Q: The target is a DUF4255 domain-containing protein from Verrucomicrobiota, with this sequence: MTFSEFYQLLESHPDHGITLTLPDQTQAPSHFHITEVASISKAFLDCGGRQHSENSCVLQIWVADDFDHRIKARKLIKILTKARALFVSEDIPVEFEHEAPVLTRLPIETHIVDKDVIIFTLHSKEADCLAKDLCLPKRDFSLPDIPSRSSIAARR

The starting design is an 86-residue minibinder: SVSEEEMTPEERELLEELRERIFEVMRERGFSEERAEEYFEEMKKPYLIFLEVYRKNNAPIEALEEKVDGFVRDFRLLLDEGEDFF

Modelled complex:
């Protein structure tokens, strides 16, 4: 889901609450706040030496002891509108950043608009080799080692 | 962020276009020029933030032009909703 799509969805339902379903199928605490909107750029080389770049909008969520707090889409719209100055392109994915137990950035997999709440289902990024023909481990003529030894070649 | 004295002539021209369009929006709604100046000073802040992003990305001038259009659109929307985002 891109920033543009996310913003338009929120504009269509400004009085809806927001819930986040985590990859373990639990919900983030309903009294979460948005503490940061970040423009994140990742430039990397894959195992075949090809250069890649990714850009994303990252919303950091935070939970305090104000248990009655409930964010509505209208609040997110205001936050995102102020953050537009950070982005040249709005055709970039939106991700949530959550620390429980470790700080993790989670893309939006799907969403459902219910009567009074938009439910975003988040998923964990899958590690993958973008050049599998060059990254997959190459078996030597030696027998595989004791299970506790590390392989020399990359996996997957 | 970029300061006003560091802007190029093109960047200054687009900031002046932003000012003119904010004043037009405010005039359409019966606001004073004094009030329009206050709102422009608040809108100058996101413009200066974007100039830093724009330069860092080596973006073409068209990206800055499109961003000014977007800022005016967002300003019009927020003002009509009675929201004070600044």
């Amino acid at each position: 889901m891109t920033f543009s799509e996310f913003y338009q969805l929120l504009e269509s339902h400004p009085d809806h609450g927001i819930t986040l379903t985590l990859p373990d199928q639990t919900q983030a605490p309903s009294h979460f706040h948005i503490t940061e909107v970040a423009s994140i750029s990742k430039a990397f080389l894959d195992c075949g030496g090809r250069q890649h770049s990714e850009n994303s909008c990252v919303l950091q969520i935070w939970v305090a002891d104000d248990f009655d707090h409930r964010i509505k889409a209208r609040k997110l719209i205001k936050i995102l509108t102020k953050a537009r100055a950070l982005f040249v392109s709005e055709d970039i994915p939106v991700e949530f950043e959550h620390e429980a137990p470790v700080l993790t950035r989670l893309p939006i997999e799907t969403h459902i608009v219910d009567k009074d709440v938009i439910i975003f289902t988040l998923h964990s990024k899958e590690a993958d080799c973008l050049a599998k023909d060059l990254c997959l481990p190459k078996r030597d003529f030696s027998l595989p080692d004791i299970p506790s030894r590390s392989s020399i070649a990359a996996r997957r | 962020s970029v300061s006003e004295e560091e802007m190029t002539p093109e960047e200054r021209e687009l900031l002046e276009e932003l000012r003119e369009r904010i004043f037009e929006v405010m005039r359409e709604r019966g606001f004073s020029e004094e009030r329009a100046e206050e709102y422009f000073e608040e809108m100058k802040k996101p413009y200066l933030i974007f100039l830093e992003v724009y330069r860092k990305n080596n973006a073409p001038i068209e990206a800055l032009e499109e961003k000014v259009d977007g800022f005016v659109r967002d300003f019009r929307l927020l003002l009509d909703e009675g929201e004070d985002f600044f």

Where do they meet?

A: Mainly along the target's helical stretch from R74 to L86 and the loop after it. Binder helix 2 lays I49, F50, V53 and N57 against target A85, L86 and V88. From helix 3, D74 forms a salt bridge with target R84, F71 rests on target A85, and L78 on target T81. All structures and effects on binding here are computed, with no experiment behind them.

Q: Each round compares a variant with the parent, the best binder so far. What comes of K67M, E81H and F85Y?

A: They are predicted to be severely damaging. No reliable pose remains. Binder K67 hydrogen-bonds to the backbone of target R84 and F87, which methionine's side chain cannot do. That may matter, but binder E81, grazing target R74, and F85, backbone-bonded to target K82, change too.

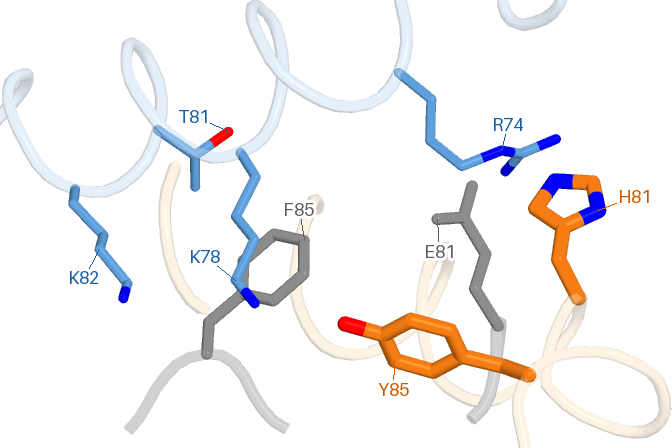
F85Y and E81H overlaid on the parent's pose near target R74, T81 and K82, with old side chains gray, new ones orange and target residues blue. Throughout, dashed lines are the polar contacts of just the one model drawn; the text follows the consensus of the predictions, so the two can differ.

Q: And F50S, A59G and A63L?

A: The prediction is heavy damage, with no dependable placement. Serine gives up the ring covering target A85 and V88, a plausible cost, while both binder alanines only brush target V88.

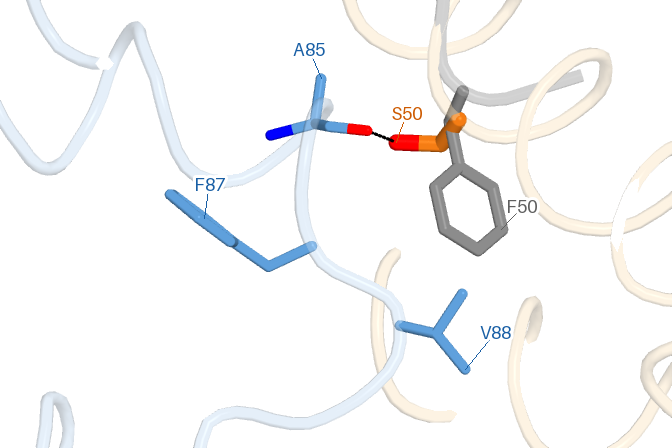
F50S beside target A85, F87 and V88.

Q: What about A59D, A63L and F85Y?

A: This set is also predicted to be very damaging. Docking becomes uncertain even with binder F50 intact. Aspartate and leucine add charge and bulk near target V88, and tyrosine adds a hydroxyl to the binder's tail, but the old contacts identify no culprit.

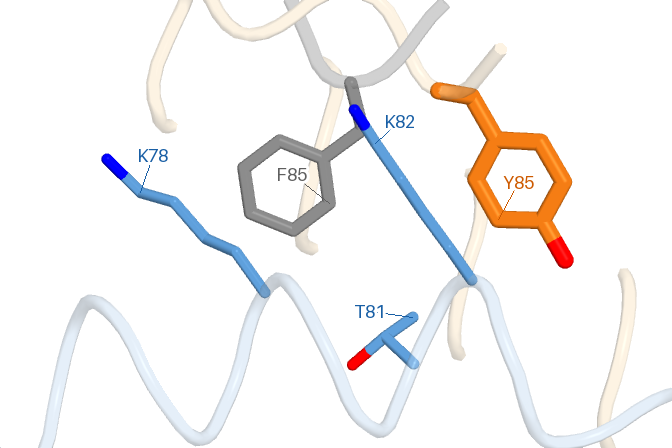
F85Y near target K78, T81 and K82.

Q: How do K67H, F71Y and D74Q fare?

A: They are expected to be strongly damaging, leaving no credible complex. All alter helix 3 contacts: histidine lacks lysine's reach toward the target backbone, tyrosine brings a polar group to target A85, and glutamine cannot form the salt bridge with target R84. Any could contribute.

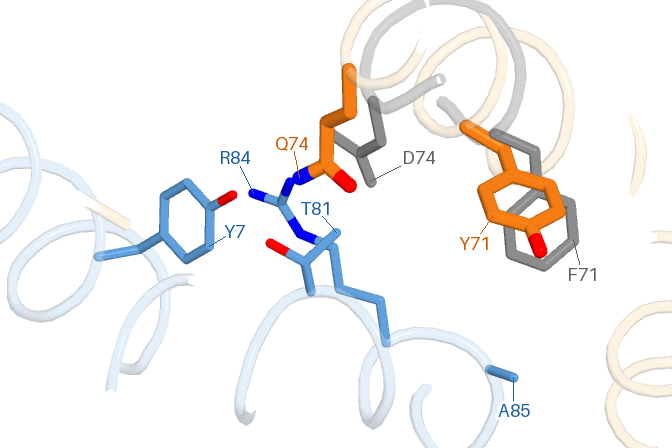
D74Q and F71Y overlaid on the parent's pose near target T81, R84 and A85.

Q: Next come F50L, L77N and L78Y.

A: Severe damage is predicted, and the binder finds no settled position. Leucine offers target A85 and V88 less surface than phenylalanine, while tyrosine may crowd target T81. Binder L77 has no consistent contact to lose.

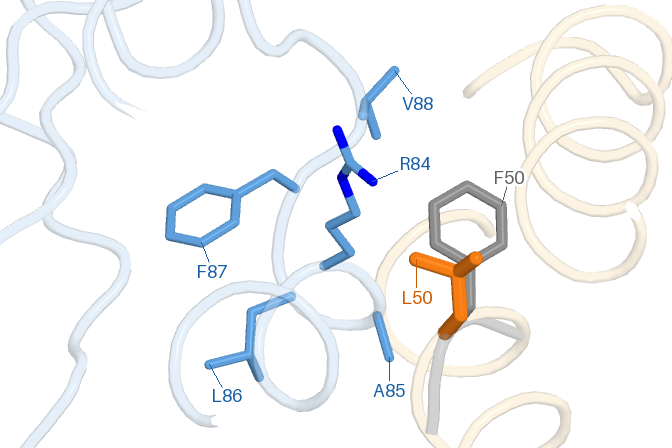
F50L overlaid on the parent's pose near target A85 and V88.

Q: What do P46L, E66N and G70L do?

A: They are predicted to be advantageous, and this becomes the parent. In helix 2, P46 only skims target A85, whereas L46 nestles against target K82 and A85. In helix 3, L70 rests on target R84, where glycine made no lasting contact. Both leucines suit helices and can cover the carbon stems of long charged side chains, which may explain the gain. Binder N66, like E66, makes no regular contact. Elsewhere, binder F50 reaches target F87, and binder K67 gains a salt bridge with target E90.

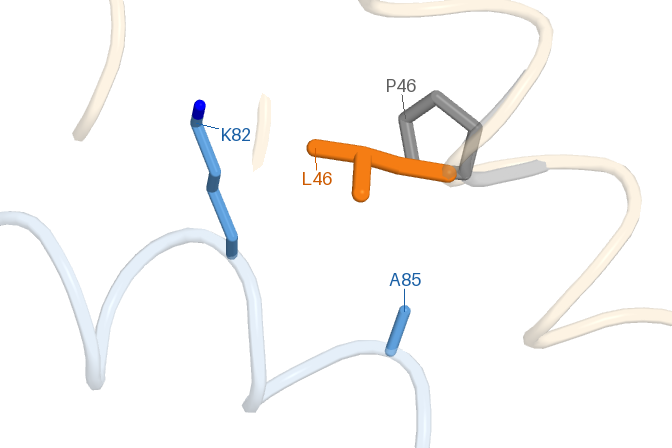
P46L beside target K82 and A85.

Q: From that parent, what about F50H, L70E and L78P?

A: The combination is predicted to be deeply damaging, with no trustworthy pose. Polar residues replace the hydrophobic cover on target A85, F87, V88 and R84, and proline may distort helix 3 where it meets target T81.

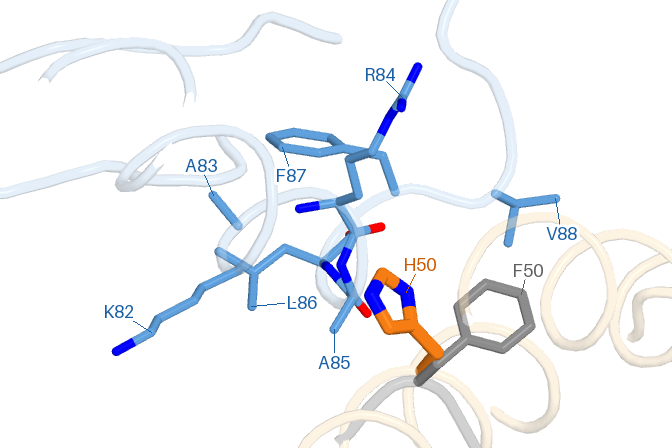
F50H overlaid on the parent's pose near target A85, F87 and V88.

Q: And L70E with F71L and L78F?

A: Again the forecast is severely damaging, and the placement is unresolved. Helix 3's contacts with target R84, A85 and T81 all change. The latter two stay hydrophobic, so shape may matter there, though the new glutamate prevents a clean reading.

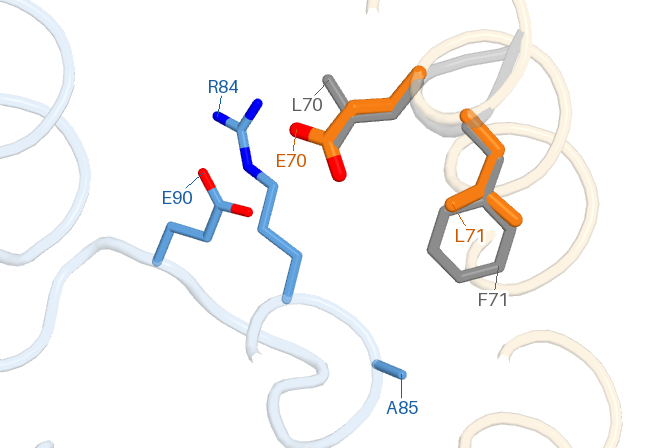
L70E and F71L overlaid on the parent's pose near target R84, A85 and E90.

Q: How does I49W with D74L turn out?

A: It is predicted to be highly damaging. The binder adopts a different pose: W49 meets target W62, E99 and A100 instead of A85, and binder L74 meets target T35 and I79 instead of T81 and R84. Added bulk and a lost salt bridge may both disfavor the original arrangement.

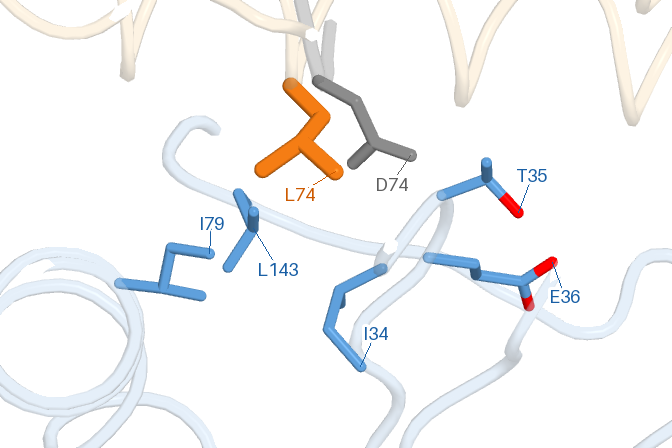
D74L near target T35 and I79, with the old binder overlaid on the new pose.

Q: What about L70Y and D84E?

A: The pair is modelled as very damaging, with no convincing pose. Tyrosine may fit target R84 less well than leucine. Binder D84 has a backbone hydrogen bond to target K78 that glutamate could in principle keep, so the contacts leave the cause unclear.

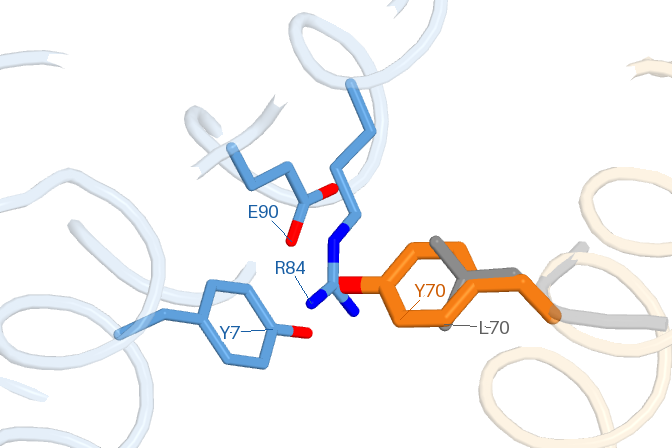
L70Y overlaid on the parent's pose near target Y7, R84 and E90.

Q: And L70K with L78W?

A: These are predicted to be badly damaging, and no stable placement emerges. Lysine puts positive charge beside target R84, and tryptophan may be too large for the space at target T81.

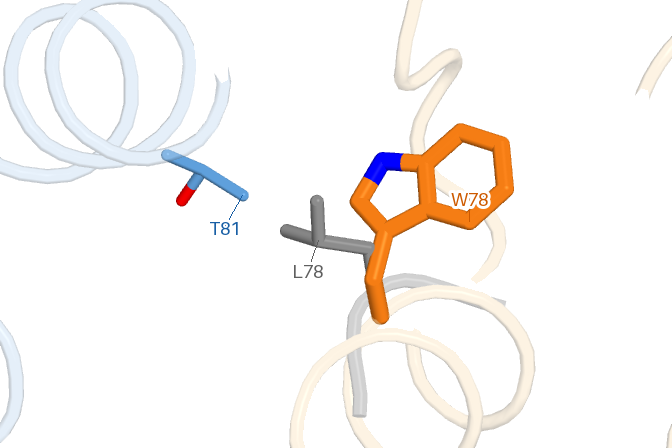
L78W overlaid on the parent's pose beside target T81.

Q: What happens with E81L and F85I?

A: They are predicted to be strongly advantageous, and both carry forward. In the parent, binder E81 forms a salt bridge with target R74. L81 instead lies against target P14, R74 and I77, with a backbone hydrogen bond to that arginine. Binder F85 rested on target T81, whereas I85 only grazes target K78 and K82. Covering a hydrophobic patch probably outweighs the lost charge pair, though neither substitution appears alone. Binder D74 also gains a hydrogen bond to target Y7, and binder K67 settles against target R84 despite their like charges.

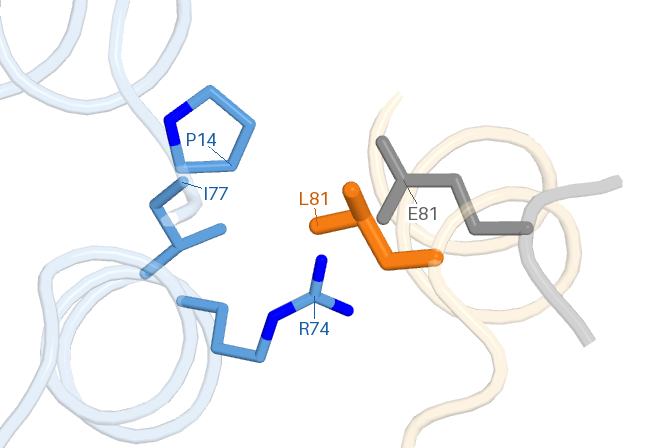
E81L beside target P14, R74 and I77.

Q: From there, how about R29H, L70E and I85L?

A: They are predicted to be damaging, although a pose survives. Binder E70 still lies on target R84 and adds a salt bridge, but it also approaches target E90, where repulsion may offset the benefit. Binder L85 gains a backbone hydrogen bond to target K82, while binder K67 and F86 lose their packing on target R84 and K82, respectively. Position 29, in helix 1, has no persistent contact either way.

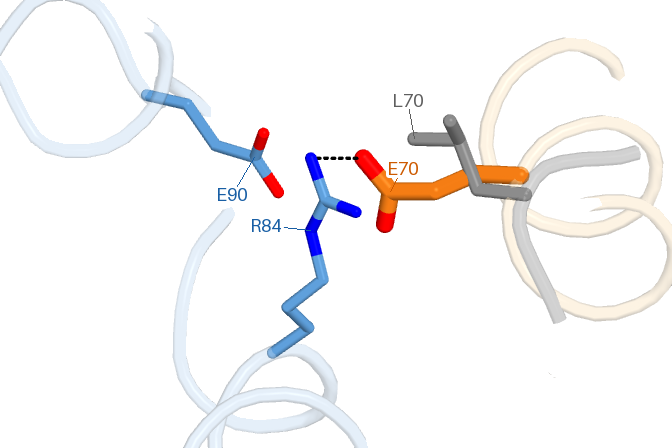
L70E beside target R84 and E90.

Q: What of Y54P, K67R and D84T?

A: The expected effect is severely damaging, with no firm pose. Arginine keeps the charge but may not reproduce lysine's fit to the target's R84 and F87 backbone and E90 side chain. Proline could break helix 2 near target V88, and threonine might reshape the tail at target K78.

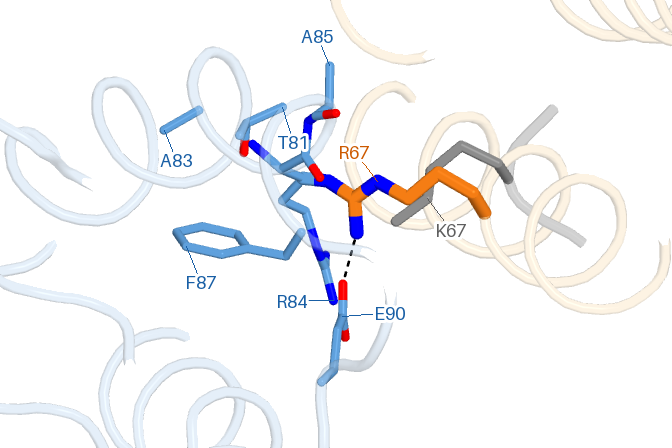
K67R near target R84, F87 and E90.

Q: And F50E with D74F?

A: Both together are predicted to be gravely damaging, leaving the binder without a clear position. Glutamate brings charge to hydrophobic target A85, F87 and V88, while phenylalanine can neither pair with target R84's charge nor hydrogen-bond to target Y7.

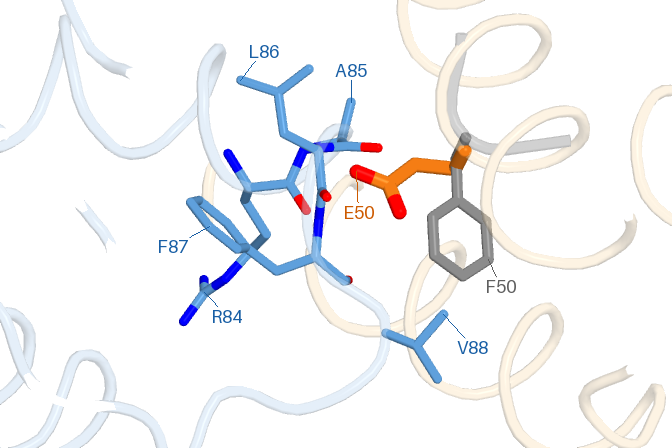
F50E overlaid on the parent's pose near target A85, F87 and V88.

Q: What follows from Y54A, V68A and F86N?

A: They are predicted to be advantageous and are kept. Binder position 54 still just brushes target V88, and binder 68 makes no sustained contact before or after. Binder F86 lay against target K82, while N86 merely skims target K78 and K82. These contacts do not explain the gain, though less exposed hydrophobic surface might help.

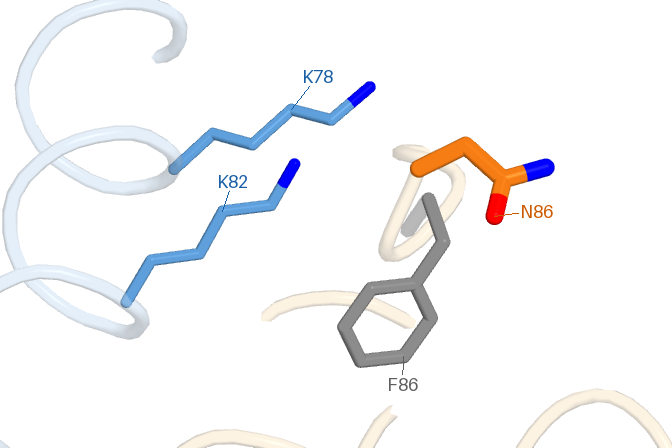
F86N near target K78 and K82.

Q: Which design is best overall?

A: That last one, predicted to be far better than the start, with a confidently modelled interface. It carries P46L, Y54A, E66N, V68A, G70L, E81L, F85I and F86N: SVSEEEMTPEERELLEELRERIFEVMRERGFSEERAEEYFEEMKKLYLIFLEVARKNNAPIEALENKADLFVRDFRLLLDLGEDIN

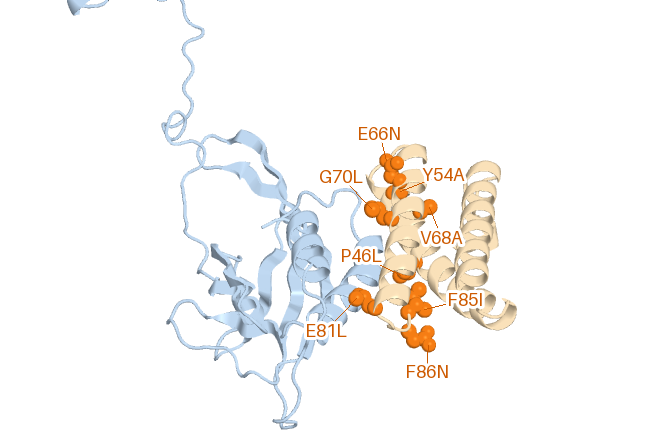
The final complex, with the target pale blue, the binder pale orange and side chains that differ from the start as orange spheres.

Q: So what does this target want from a binder?

A: The predictions favor hydrophobic cover from binder L46, I49, F50, V53 and F71 over target A85 to V88, with leucines at binder 70, 78 and 81 against target R84, T81 and the P14–I77 patch, respectively. They favor two polar anchors: binder K67 for the target's R84 and F87 backbone and E90, and binder D74 for target R84 and Y7. In the tail, binder E83 pairs with target R74 and binder D84's backbone bonds to target K78, while aromatic rings at binder 85 and 86 appear dispensable.

They disfavor replacing binder F50 or either anchor, putting charge at binder 70, adding bulk at 49 or 78, and placing proline mid-helix. Because substitutions always come in groups, each single-position preference remains an inference.